An isoleucine in a surface loop of TsaE, a tRNA threonylcarbamoyladenosine biosynthesis protein from Bacteroidota, lies at the centre of the site this nanobody addresses. No binder described here has been made or assayed, so structures and outcomes alike are computed.

Target sequence: MITIELQTIAAIEDVARQIISATKGKNIICFYGTMGAGKTTLIRAICKVLGVADVVTSPTFALVNEYTSANGTPIYHFDFYRIKRINEVYDFGYEEYFYNPDALCLVEWPELIEQILPIDGVTNIHINVNTDGSRTLQISA

Starting nanobody: EVQLVESGGGLVQTGDSLRLSCAASGSDIDLREMAWFRQAPGKQRELVARVIPGGYTDYADFAKVRFTISRDTAKQTVYLQMSSLRPEDTAVYYCAVAQGGEAYWGQGTQVTVSS

Numbering runs sequentially along each chain. The isoleucine is target I119, surrounded at the start by the binder's E33 in CDR1, A96 and A98 in CDR3, and framework F37 and W105. Binder E33 also hydrogen-bonds to the I119 backbone and to target Y99, on a nearby helix. In CDR2, R50 and I52 lean on that tyrosine, and R50 forms a salt bridge with target D120. Each candidate alters the incumbent, the best design so far, and is compared with it.

## Candidate 1: E33Y and R50I

With E33Y in CDR1 and R50I in CDR2, predicted affinity decreases. The model cannot place this binder reliably. The pair removes both the glutamate that hydrogen-bonds to target Y99 and I119 and the arginine that pairs with target D120. Either loss could matter, and the starting design remains the incumbent.

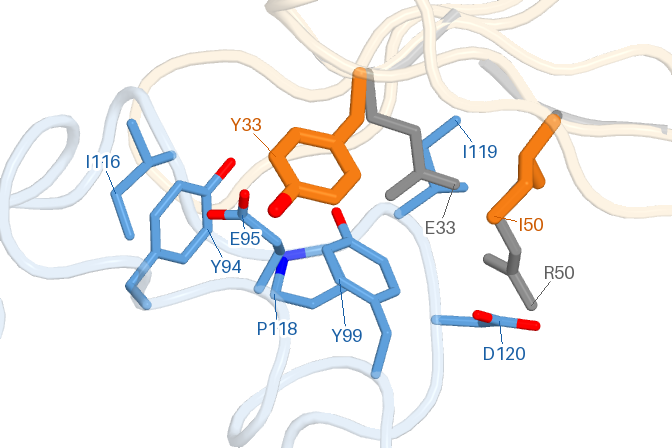
E33Y and R50I laid onto the earlier pose near target Y99, I119 and D120, with old side chains gray, new ones orange and target residues blue. The close-ups each come from a single predicted structure, whose polar contacts are dashed; some don't hold up in repeat predictions, and the text doesn't count them.

## Candidate 2: L31T and M34V

The CDR1 changes L31T and M34V make the nanobody far more likely to bind, by the model. Position 31 gives up a backbone hydrogen bond to target Y90, and the threonine only grazes Y90 and Q115. V34 brushes target I119, where methionine had no lasting contact.

The gains lie elsewhere. Binder R32 now forms a salt bridge with target E114 and rests against Q115, the backbone of binder P53 hydrogen-bonds to target Y94, and binder E33 no longer sits near the like charge of target D120. Binder I52 does lose touch with target E95. The smaller, beta-branched residues may reseat the loop, though neither can be credited alone. Both are carried forward.

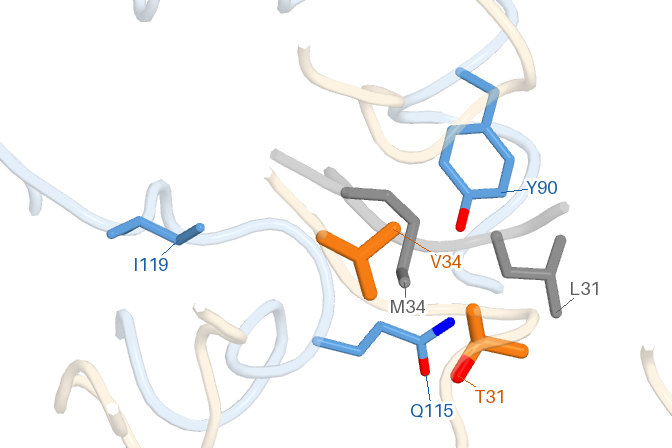
L31T and M34V with target Y90, Q115 and I119.

## Candidate 3: R32H

Predicted affinity falls sharply with R32H in CDR1. Arginine reaches target E114 and lies along Q115, whereas the histidine variant has no dependable placement. Histidine is shorter and mostly neutral, so it is probably a poor partner for the glutamate.

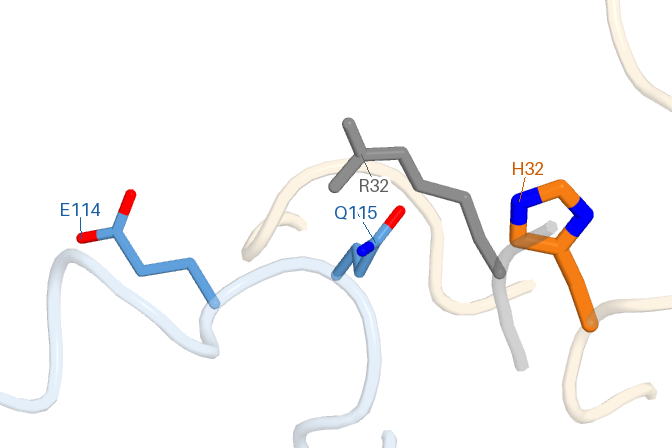
R32H with target E114 and Q115.

## Candidate 4: R32I

R32I leaves the design much less likely to bind, by the model. Isoleucine keeps no stable contact with the target, so the interactions with E114 and Q115 disappear. CDR3 also loses backbone hydrogen bonds, from binder G100 to target E114 and from binder G101 to target N124. The arginine may help position the neighbouring loop.

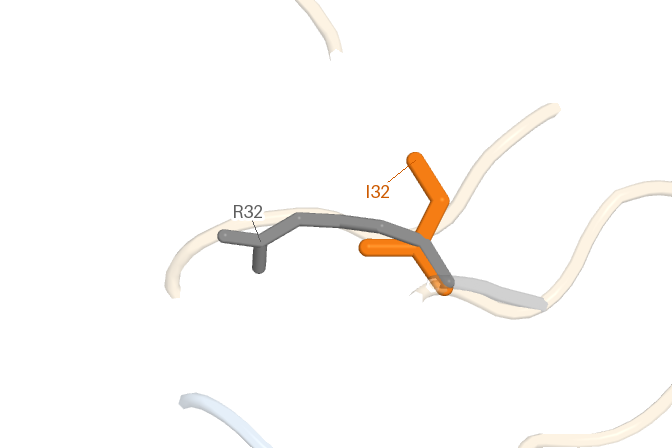
R32I with the old binder laid onto the new pose, where no target residue is near enough to be drawn.

## Candidate 5: Y56N

Y56N, in CDR2, increases predicted affinity. The tyrosine lies against target E95, while asparagine makes only glancing contact with it. A small polar group may suit this acidic spot better than a ring, but the contacts do not establish why. N56 joins T31 and V34 in the incumbent.

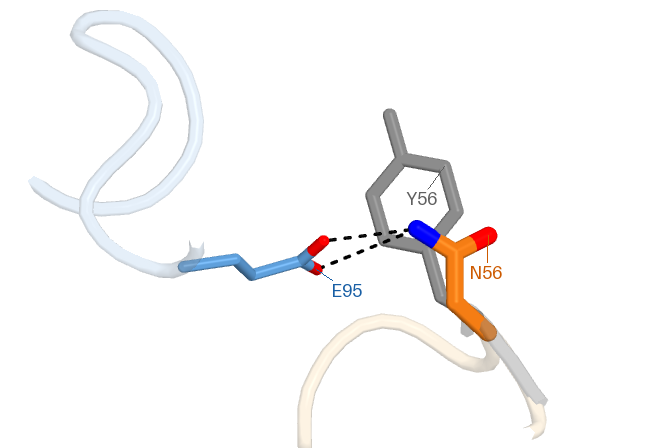
Y56N with target E95.

## Candidate 6: P53K and G100S

Combining P53K in CDR2 with G100S in CDR3 brings a large decrease in predicted affinity. No trustworthy pose emerges. In the incumbent, P53 rests on target I116 and hydrogen-bonds through its backbone to Y94, while the G100 backbone bonds to target E114. Proline and glycine both have unusual backbone preferences, so either replacement could distort a loop.

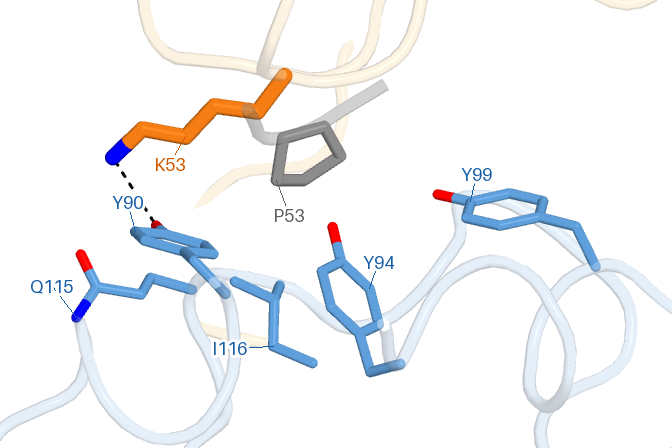
P53K with target Y90, Y94, Y99, Q115 and I116.

## Candidate 7: E33Y and A98I

By the model, a binder carrying E33Y and the CDR3 change A98I is far less likely to bind. Its position on the target is uncertain. E33 normally touches target Y99, P118 and I119 and supplies hydrogen bonds, while A98 sits against I119. Larger side chains plausibly crowd that isoleucine, but the effects of the two changes cannot be separated.

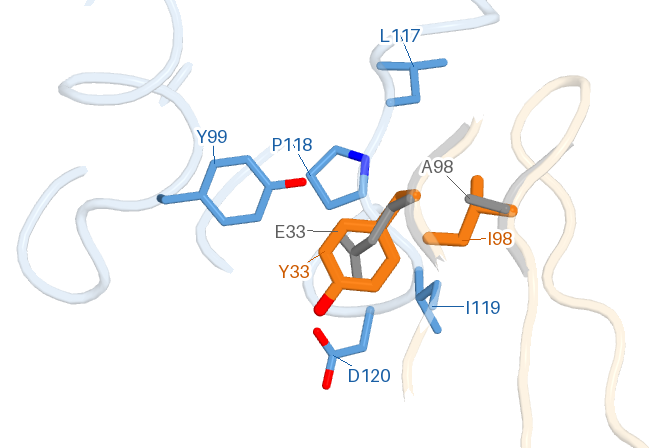
E33Y and A98I laid onto the earlier pose near target Y99, P118 and I119.

## Candidate 8: R32H

R32H, now on the incumbent containing N56, decreases predicted affinity. This time histidine keeps the contact with target Q115, though not the salt bridge to E114. Binder F37 and R50 pick up contacts with target D120, the latter a salt bridge, but the backbone hydrogen bonds from binder G100 and G101 are lost, as they were with isoleucine. The gains apparently do not compensate.

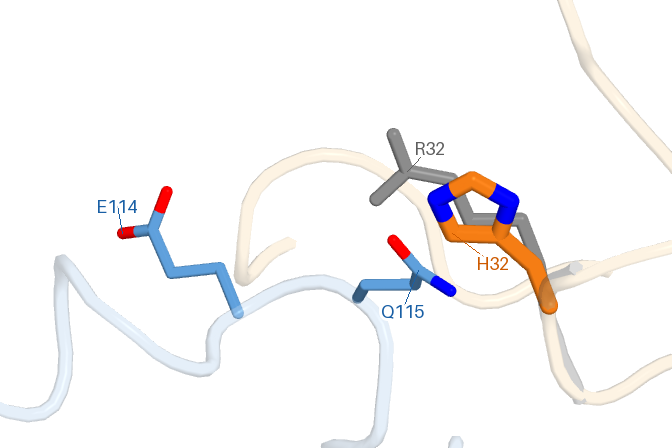
R32H with target E114 and Q115.

## Candidate 9: R32Y

With R32Y, the nanobody is less likely to bind, by the model. The ring lies against target Q115, and binder T31 joins it there. Yet the salt bridge to target E114 and the same CDR3 hydrogen bonds are gone, which suggests that covering Q115 is only part of what arginine provides.

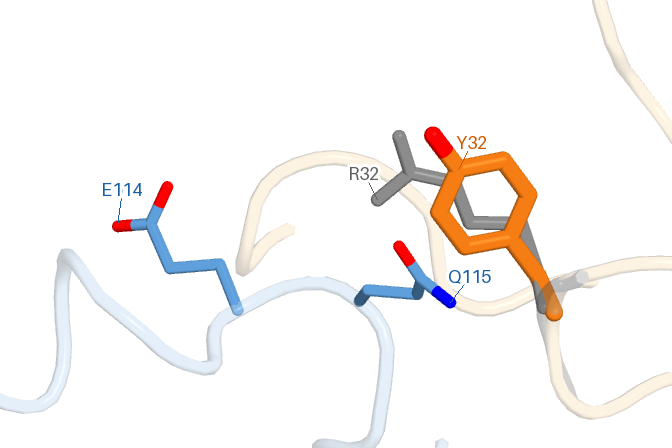
R32Y with target E114 and Q115.

## Candidate 10: A35K

A35K, at the end of CDR1, causes a steep drop in predicted affinity. Alanine just skims target I119, and with lysine the model finds no convincing arrangement. Although the acidic target D120 is nearby, a long, charged side chain probably fits badly beside the isoleucine.

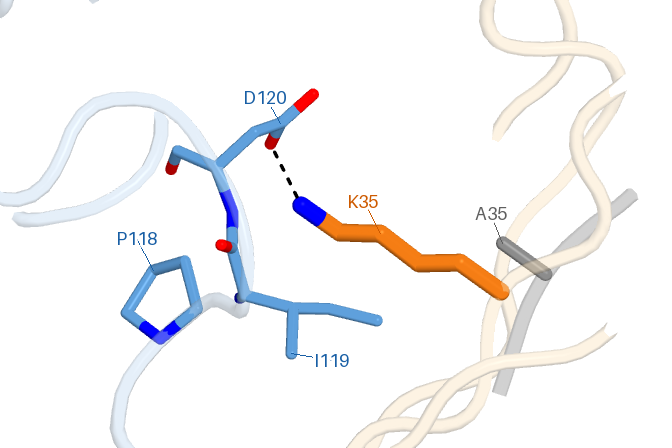
A35K with target P118, I119 and D120.

## Candidate 11: A103S

Predicted affinity is essentially unchanged by A103S in CDR3. Serine sits against target I119 as alanine does, so the added hydroxyl seems tolerated without offering anything. The incumbent keeps A103.

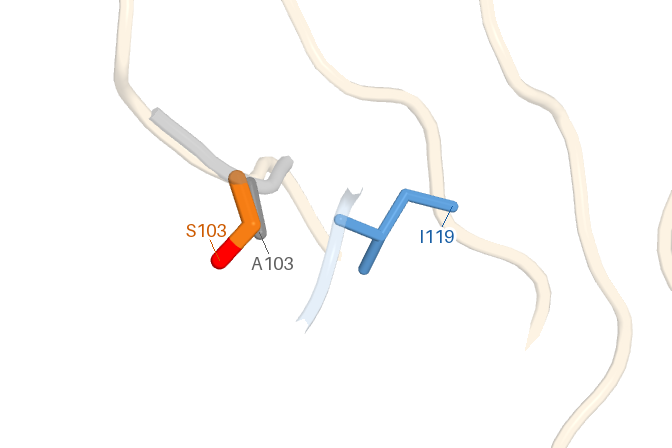
A103S with target I119.

## Candidate 12: A96V

The CDR3 change A96V lowers predicted affinity. Valine still touches target I119, but binder W105 no longer does, and binder G101 loses its backbone hydrogen bond to target N124. The extra methyl groups may push the isoleucine away from the tryptophan.

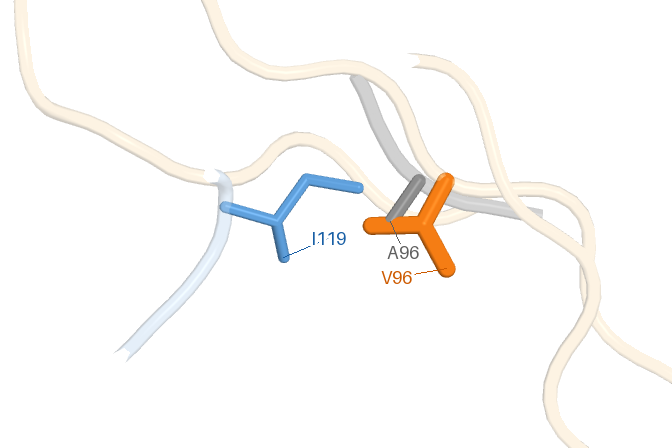
A96V with target I119.

## Candidate 13: A35S

A35S makes the design much less likely to bind, by the model. Both residues only graze target I119, so the contacts do not explain the loss. Taken with the lysine result, it hints that this position needs to stay nonpolar.

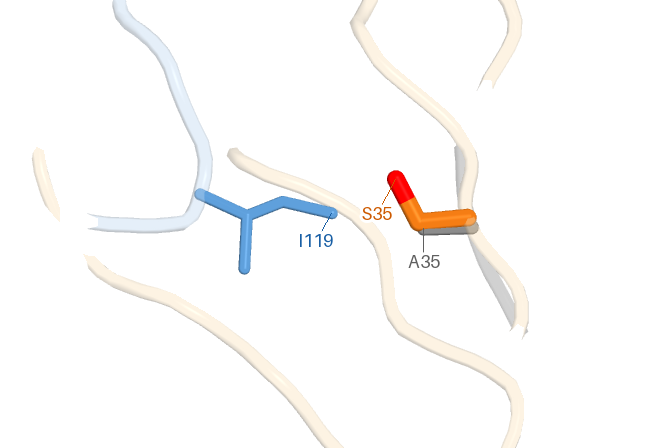
A35S with target I119.

## Candidate 14: A103G

With A103G in CDR3, predicted affinity increases. The side-chain contact with target I119 gives way to a hydrogen bond between the two backbones, and binder A98 gains contact with target P118. In exchange, binder E33 leaves P118 and binder G101 loses its bond to target N124. Glycine probably permits a close approach that alanine and serine obstruct. G103 is carried forward.

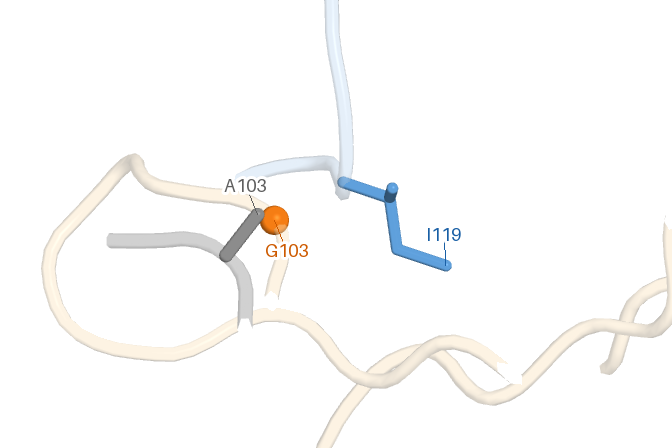
A103G with target I119.

## Candidate 15: R32K and P53L

Together, R32K in CDR1 and P53L in CDR2 greatly decrease predicted affinity. In this incumbent R32 rests on target Q115 without a steady salt bridge, and lysine holds no lasting contact despite keeping the charge. Leucine touches target Y90 and I116 but lacks proline's backbone hydrogen bond to Y94. Binder E33 regains target P118, while binder A98 loses it and the G103 bond to target I119 breaks. Either change could be behind this shift.

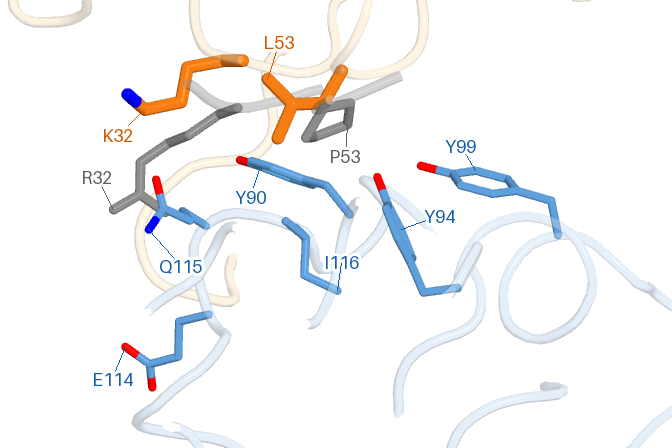
R32K and P53L with target Y90, Y94, Q115 and I116.

## Candidate 16: R50Q and A98G

A binder with R50Q in CDR2 and A98G in CDR3 is far less likely to bind, by the model. Glutamine preserves the contact with target Y99 but removes a positive charge from an acidic site. Glycine only brushes target L117 and I119, where alanine sits against P118 and I119. The missing methyl is the more visible loss, though its effect is not isolated.

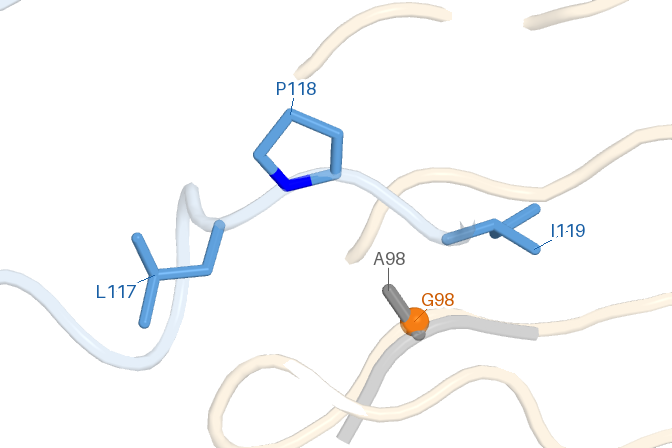
A98G with target L117, P118 and I119.

## What the target wants

The best design overall is candidate 14, carrying L31T, M34V, Y56N and A103G. It is far more likely to bind than the start, by the model, and its interface is predicted with confidence.

Final nanobody: EVQLVESGGGLVQTGDSLRLSCAASGSDIDTREVAWFRQAPGKQRELVARVIPGGNTDYADFAKVRFTISRDTAKQTVYLQMSSLRPEDTAVYYCAVAQGGEGYWGQGTQVTVSS

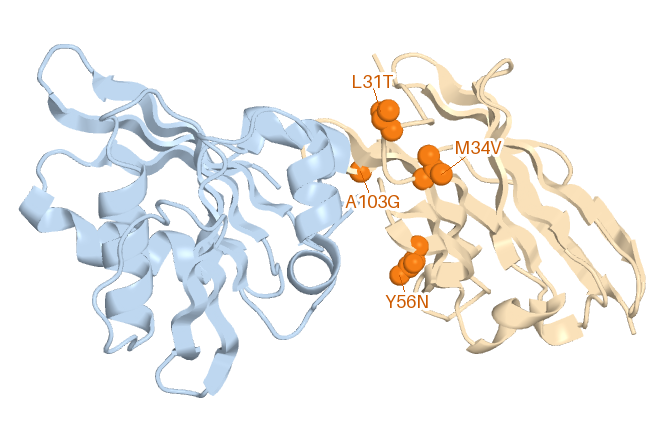
The whole final complex, with the target pale blue, the binder pale orange and side chains that differ from the start as orange spheres.

The predictions favor a close, mostly nonpolar fit around target I119. That means alanine at binder positions 35, 96 and 98, tryptophan at 105, and glycine at 103, whose backbone can bond to the target loop. Binder E33 links that loop to target Y99 through hydrogen bonds, with R50 and I52 resting on the tyrosine, while binder P53 meets target Y94 and I116. The evidence for keeping E33, R50, P53 and A98 comes only from paired changes.

Beside target E114 and Q115, the predictions favor arginine at binder position 32, even though its salt bridge does not persist in the final model. They also favor T31 and V34 as a pair, and asparagine over tyrosine at 56. The changes to avoid are replacing R32, putting a polar or charged group at 35, and adding bulk around target I119.